# Designing a minibinder against a Pseudoramibacter DUF2513 protein

A proline in one of the target's helices is the landmark of this site. Its nonpolar ring lies among acidic side chains, near a strand and loop that each carry a tyrosine. The target is a DUF2513 domain-containing protein from Pseudoramibacter, and the binder is a 64-residue minibinder. All structures and outcomes here are computed predictions, with no laboratory measurement behind them.

Target sequence: MKLNNDCVRDILLCIEGLSFGQTLEIPDLLNAYPQYSEDELTYTCLKLSEANLIECQIYTYINMSVPGISRIMDLTSEGHQFINKIRDKTVWAKIKSKLPEAVINSIPALIQAINSLAMK

Starting binder: DYYYYIYMQAYRFLRKKLKAIKGSSKKAKKKRKKLKRLQQILMKIYKQNPSLAEPAAKALMAAA

At the start, the binder's first helix runs across the site. Binder Y7, M8 and Y11 pack against the proline, target P27, while binder Y4 and Y5 meet target Y59 and R12 pairs with target E38. From the binder's second helix, M43, Y46 and K47 reach the stretch from target E25 to D28. Each round alters the running best, which is initially this design.

## Round 1: Y11->F/L18->E

When you put Y11->F/L18->E into the binder, predicted affinity for the target rises. Binder Y11 packs on target P27 and L30 and hydrogen-bonds to N31, whereas F11 lacks the hydroxyl and keeps only the P27 contact. Binder Y46 also loosens against target E25. Position 18 has no lasting target contact as either leucine or glutamate.

The contacts do not explain the gain, and neither substitution can be credited alone. Both are carried forward.

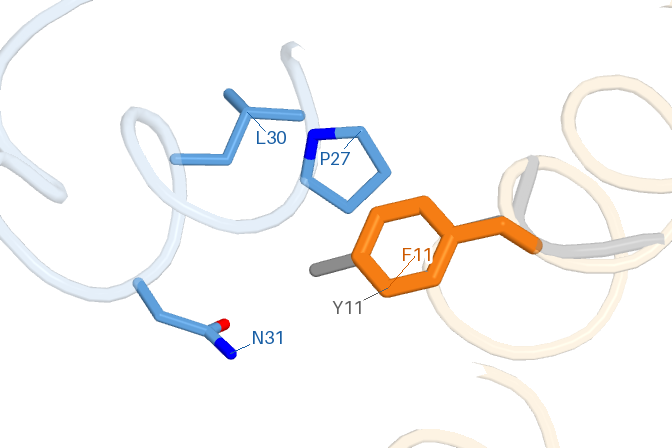
Binder Y11->F beside target P27, L30 and N31, with the old side chain in gray, the new one in orange and target residues in blue. Only one of the repeated predictions is pictured each time, with dashes for its possible hydrogen bonds; some don't hold up in repeat predictions, and the text doesn't count them.

## Round 2: M8->R

If M8->R were made, binding would probably be severely compromised. Binder M8 lies against target I26, P27 and E38, and with arginine the binder has no reliably predicted placement. Although the glutamate might seem a good partner for a positive charge, the isoleucine and proline likely make this spot too nonpolar. M8 stays.

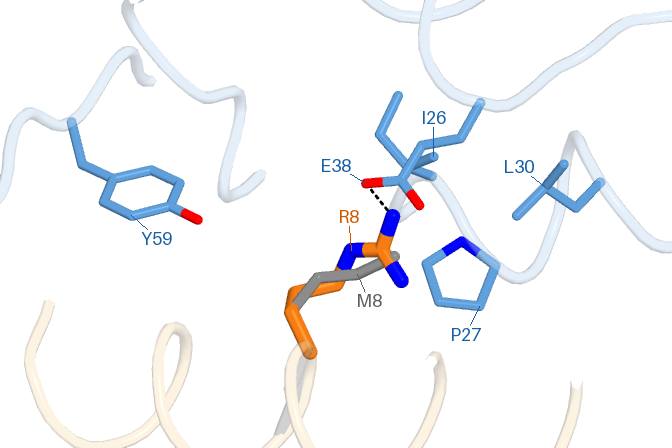
Binder M8->R with target I26, P27, L30, E38 and Y59.

## Round 3: M8->V

The M8->V variant's affinity is estimated to be lower than that of the running best. Valine gives up methionine's packing on target I26 and P27 and only grazes E38 and Y59. Being hydrophobic is apparently not enough here, since a short, branched side chain lacks methionine's reach. The substitution is dropped.

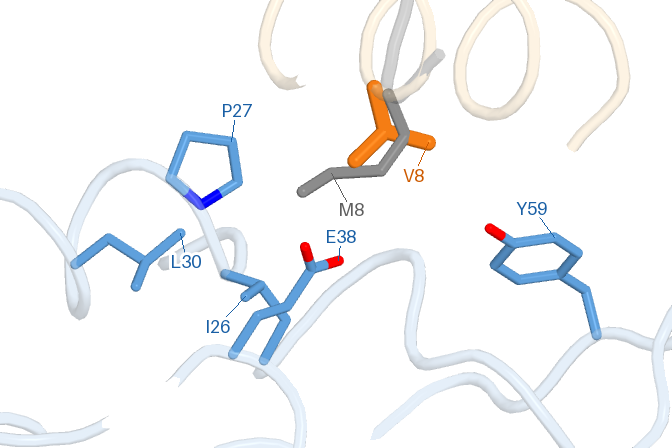
Binder M8->V with target I26, P27, L30, E38 and Y59.

## Round 4: F11->I

In silico, the F11->I variant's affinity declines relative to the running best. Both side chains contact target P27, so the partner is unchanged. A flat aromatic face may cover the proline ring better than a branched aliphatic group does. F11 is retained.

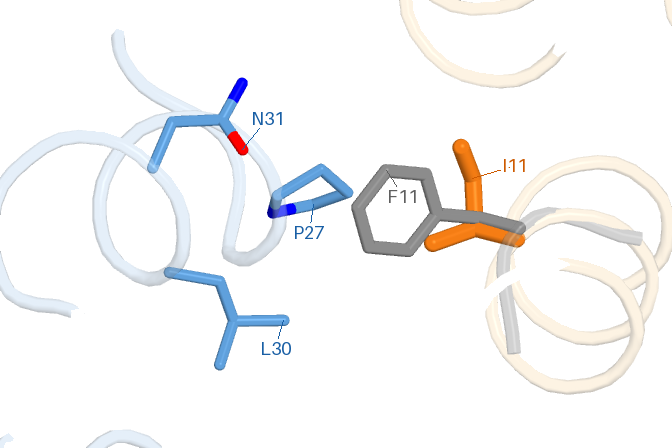
Binder F11->I near target P27, L30 and N31.

## Round 5: M8->F/F11->L

If you make M8->F/F11->L in this binder, predicted binding goes down. Binder F8 reaches the same target residues as methionine, I26, P27 and E38, and L11 still meets P27. Elsewhere, binder D1 gains a hydrogen bond to target Q57, while binder M43 leaves target D28.

With the local partners preserved, poorer shape matching is a possible cause, though it cannot be assigned to one position. Neither substitution is kept.

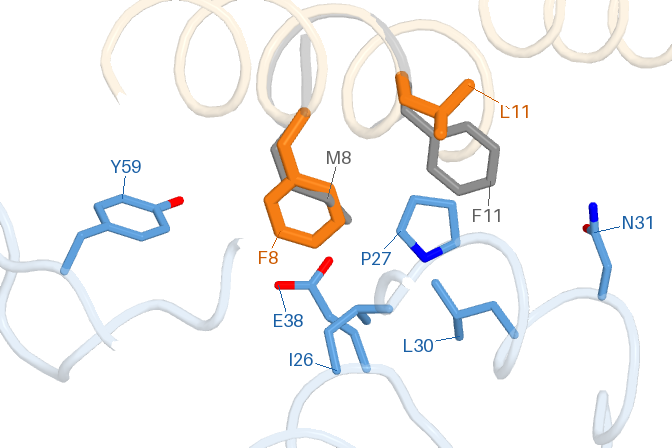
Binder M8->F/F11->L among target I26, P27, L30, N31, E38 and Y59.

## Round 6: Y46->S

The Y46->S variant's affinity probably sinks below the running best. Binder Y46 only brushes target E25, whereas serine hydrogen-bonds to E25 and uses its backbone to bond to target R71. Contacts also shift at the binder's N-terminus: Y2 trades its backbone bond to target Y61 for packing, D1 loses a bond to target S70, and Y4 leaves target E25.

The new polar contacts may come at the price of a less favorable seating for the first helix. Y46 stays.

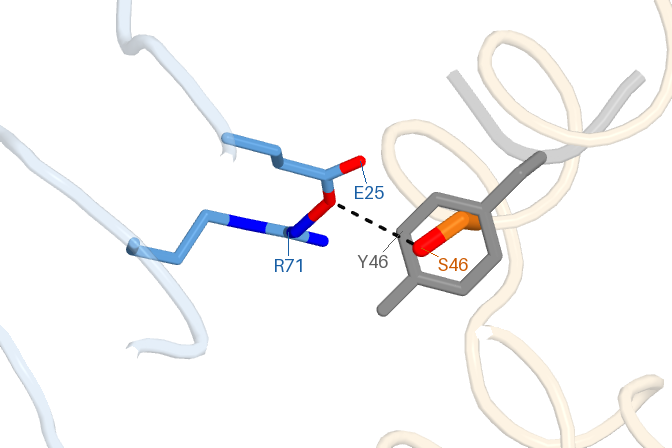
Binder Y46->S with target E25 and R71.

## Round 7: I45->T

When you put I45->T into the binder, computed affinity rises. Neither residue at this position in the second helix holds a contact with the target. The visible difference is distant, at binder D1, which gains a hydrogen bond to target Q57 and a backbone bond to target Y61.

The effect is presumably indirect, perhaps through how the binder's helices settle together, but the contacts give no mechanism. T45 joins the running best.

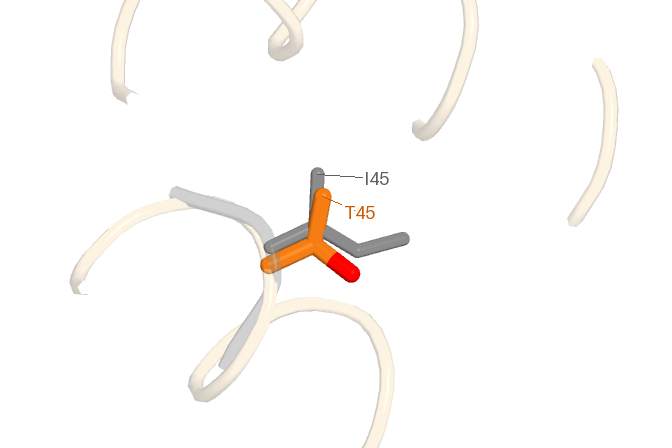
Binder I45->T, with no target residue near enough to be drawn.

## Round 8: M8->S/Y46->F

If M8->S/Y46->F were made, binding would probably be much weaker. Binder S8 hydrogen-bonds to target Y59 but abandons methionine's packing on I26, P27 and E38. Binder F46 packs on target E25, which tyrosine only skims. Binder D1 loses its bonds to target Q57, Y61 and S70 and finds the backbone of T60 instead.

Lost packing at position 8 would fit the valine result, although F46 may contribute. Both are discarded.

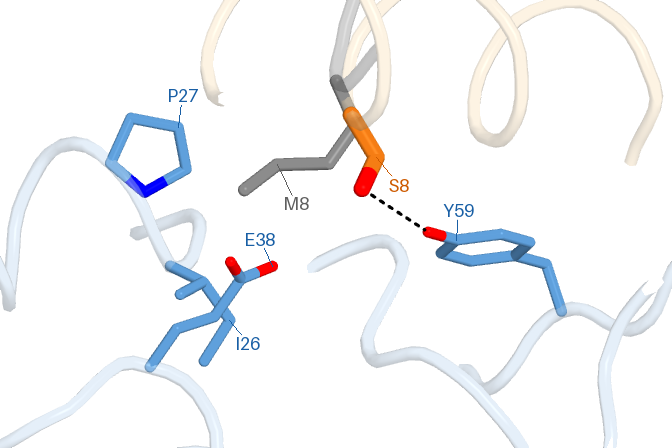
Binder M8->S with target I26, P27, E38 and Y59.

## Round 9: Y4->N

The Y4->N variant's affinity is estimated to be higher than that of the running best. Binder Y4 spreads across target E25, Y59, I69 and S70 and bonds to the backbones of I26 and I69. Asparagine covers less, packing on Y59 and S70 while hydrogen-bonding to Y59 and the S70 backbone.

Other binder residues gain contacts: the Y5 backbone bonds to target Y59, and Y7 and Y46 pack on target E25. In exchange, binder D1 releases target Q57 and binder M8 leaves target E38. A compact amide may let the helix sit more snugly against the target's strands than the bulky ring allows. N4 is carried forward.

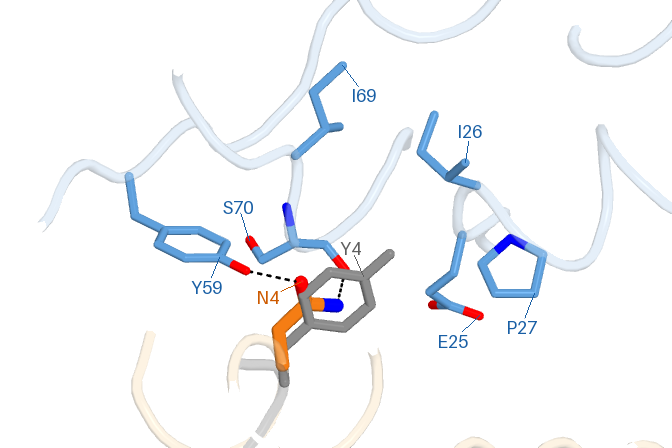
Binder Y4->N among target E25, I26, P27, Y59, I69 and S70.

## Round 10: Y5->K/F11->W

In silico, the Y5->K/F11->W variant's affinity falls far below the running best. Binder Y5 packs on target Y59, Y61 and M64, hydrogen-bonds to N63 and makes a backbone bond to Y59. Lysine retains only a faint touch on Y61, and binder D1 also loses contacts with target Y59, Y61 and S70.

Binder F11, which now meets both target P27 and L30, becomes a tryptophan that keeps these and adds E38. The missing ring at position 5 looks the likelier cause, but the pairing leaves that open. Neither is kept.

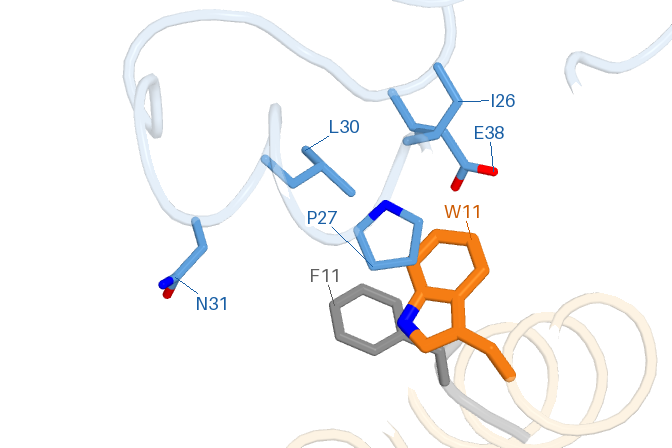
Binder F11->W with target I26, P27, L30, N31 and E38.

## Round 11: M8->R

If you make M8->R in the present binder, predicted binding goes down sharply. Methionine now packs on target I26 and P27, and arginine again leaves the complex without a dependable model. The adoption of N4 and T45 has apparently made this nonpolar patch no more welcoming to a charge. M8 remains.

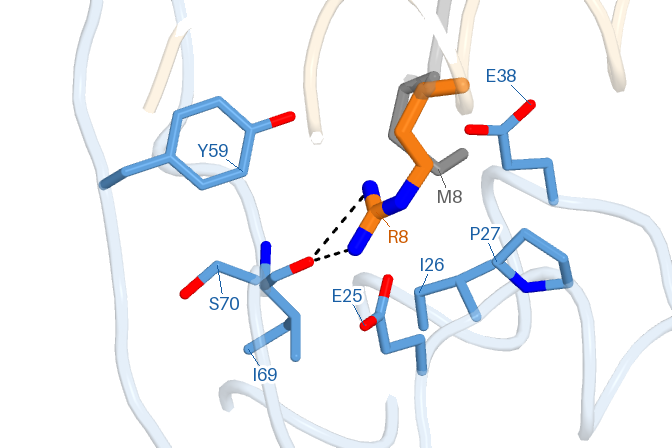
Binder M8->R with target E25, I26, P27, E38, Y59, I69 and S70.

## Round 12: R12->Q

The R12->Q variant's affinity probably sinks far below the running best. Binder R12 lies along target E38 and forms a salt bridge with it. Glutamine can hydrogen-bond, but it is shorter and neutral, and the variant's position on the target becomes uncertain. This single substitution suggests that the charge pair is an important anchor, and R12 stays.

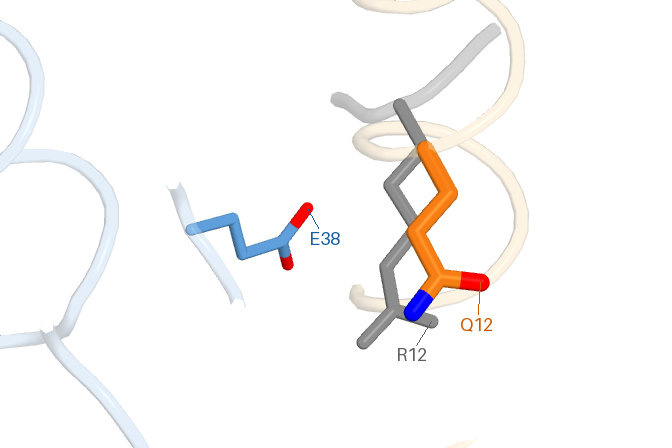
Binder R12->Q and target E38.

## Round 13: Y5->R/Y46->L

When you put Y5->R/Y46->L into the binder, predicted affinity falls steeply. One substitution removes the ring that meets target Y59, Y61 and M64, and the other removes the ring on target E25. No trustworthy binding arrangement emerges, so new contacts cannot be read. Either loss could matter, and both tyrosines are retained.

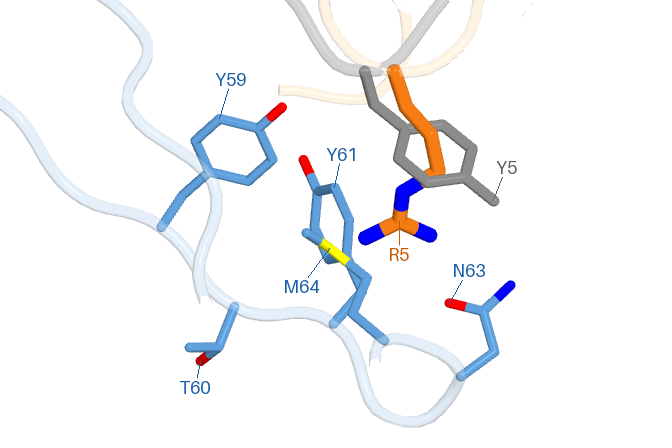
Binder Y5->R, with the variant laid onto the earlier design's pose, near target Y59, T60, Y61, N63 and M64.

## Round 14: Y7->F/R12->L

If Y7->F/R12->L were made, binding would probably be badly compromised. Binder Y7 packs on target E25 and P27, and phenylalanine keeps its ring, but leucine cannot replace the salt bridge from binder R12 to target E38. The prediction settles on no clear placement.

Losing arginine could be enough, as round 12 suggests, so little is learned about F7. The pair is dropped.

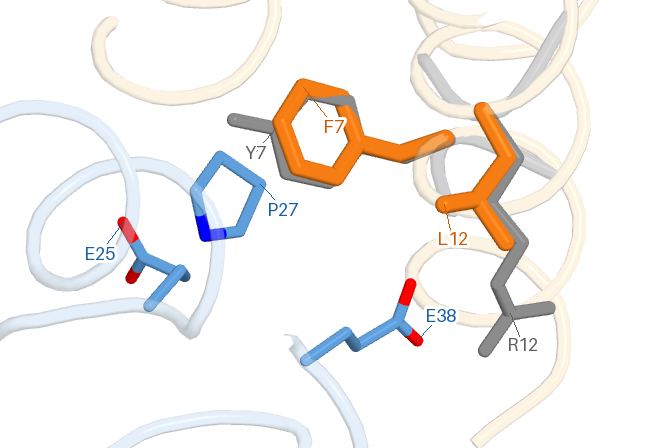
Binder Y7->F/R12->L, overlaid on the earlier design's pose, with target E25, P27 and E38.

## Round 15: Y2->E

The Y2->E variant's affinity is estimated to be lower than that of the running best. Binder Y2 bonds to target Y61 through its backbone, whereas glutamate only packs against it. Binder D1 loses its own backbone bond to Y61 and its packing on target S70, and the N4 hydrogen bond shifts from target Y59 to S70.

A side chain can apparently matter even where the backbone makes the contact, perhaps by positioning the end of the helix. Y2 stays.

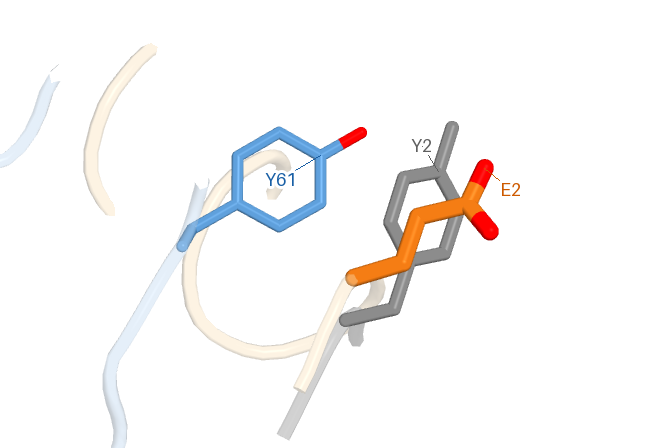
Binder Y2->E beside target Y61.

## Round 16: F11->Y/Y46->L

In silico, the F11->Y/Y46->L variant's affinity declines steeply, and its placement is unreliable. Position 11, which packs on target P27 and L30, regains its original hydroxyl, while position 46 loses the ring against target E25. Since the starting design accommodates Y11, suspicion leans toward L46, though it is never tested alone. The running best is unchanged.

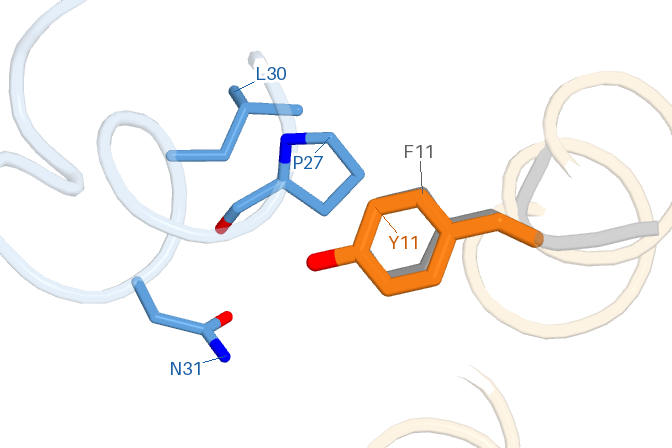
Binder F11->Y, superimposed on the earlier design's pose, near target P27, L30 and N31.

## Round 17: Y5->V/K47->Y

If you make Y5->V/K47->Y in this binder, predicted binding drops a long way. Binder K47 forms salt bridges with target E25 and D28 and bonds to the T23 backbone, and tyrosine lacks the charge for that role. Valine at position 5 is probably too small to span target Y59, Y61 and M64. With no convincing model of the complex, the two effects cannot be separated. Both are discarded.

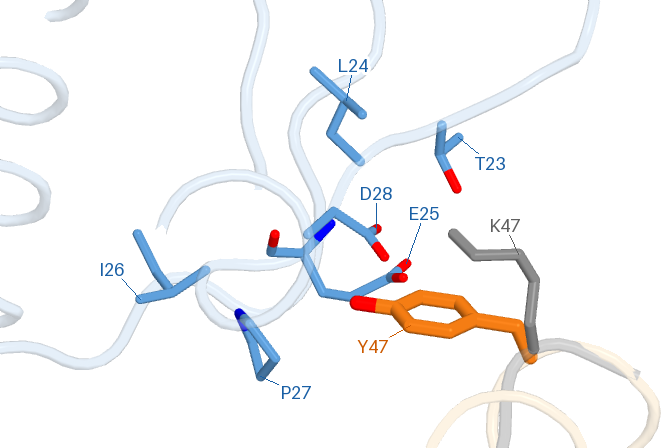
Binder K47->Y, placed on the earlier design's pose, with target T23, L24, E25, I26, P27 and D28.

## Round 18: D1->E

The D1->E variant's affinity probably sinks below the running best. Binder D1 packs on target Y59 and S70, bonds through its backbone to Y61 and forms a salt bridge with R71. Glutamate keeps the Y59 contact but turns to target T60, packing and hydrogen-bonding there. Binder Y2 loses its backbone bond to target Y61, and N4 loses its bonds to target Y59 and the S70 backbone, though it gains another to S70.

The charge is unchanged, so the extra methylene likely disturbs a closely spaced network. D1 is retained.

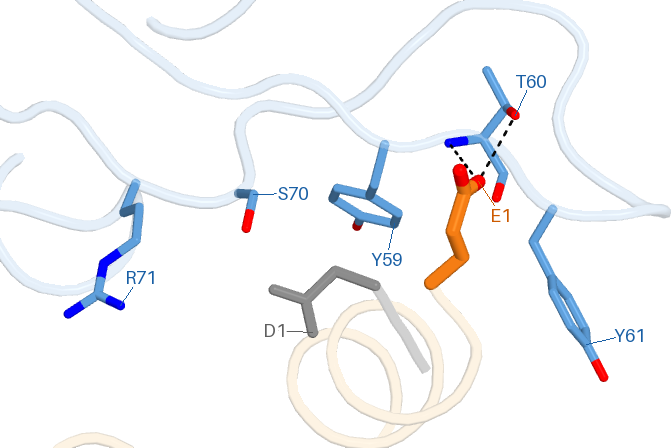
Binder D1->E with target Y59, T60, Y61, S70 and R71.

## What the predictions favor

The best design comes from round 9 and carries Y4->N/Y11->F/L18->E/I45->T. It is predicted to bind far better than the start, with a confidently modelled interface.

Final binder: DYYNYIYMQAFRFLRKKEKAIKGSSKKAKKKRKKLKRLQQILMKTYKQNPSLAEPAAKALMAAA

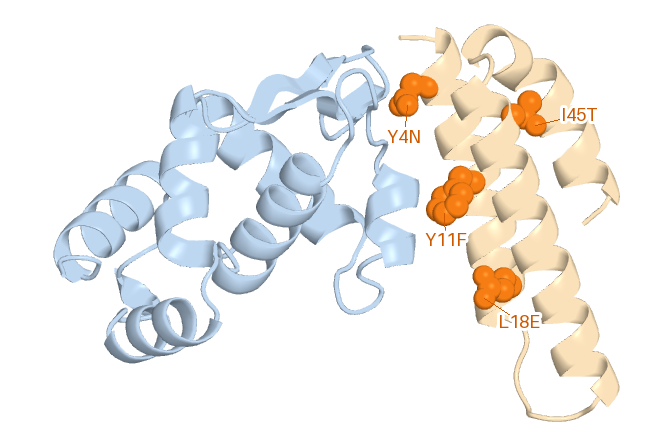
The whole final complex, with the target in pale blue, the binder in pale orange and side chains that differ from the start as orange spheres.

The predictions favor nonpolar cover around target I26, P27 and L30. Binder position 8 does best with long, flexible methionine, and position 11 with phenylalanine, with Y7 and M43 also lying against the proline. Avoid arginine or a short side chain at 8, and isoleucine at 11.

Along the target's strands and the adjoining loop, close fit seems to matter more than bulk. The favored binder residues are aspartate at 1, tyrosine at 2, a small amide at 4 and tyrosine at 5, whose ring meets target Y59, Y61 and M64. Glutamate at 1 or 2 lowers predicted affinity. Every replacement of Y5 does too, although each comes with a second substitution.

The target's acidic residues call for positive partners: binder R12 for target E38, and binder K47 for target E25 and D28. The evidence is direct for R12, while for K47 it rests on contacts and a paired substitution. Tyrosine remains the best-supported choice at binder position 46, where serine adds hydrogen bonds yet lowers predicted affinity. Away from the interface, the predictions favor T45 for reasons that remain unclear, and E18 is supported only together with F11.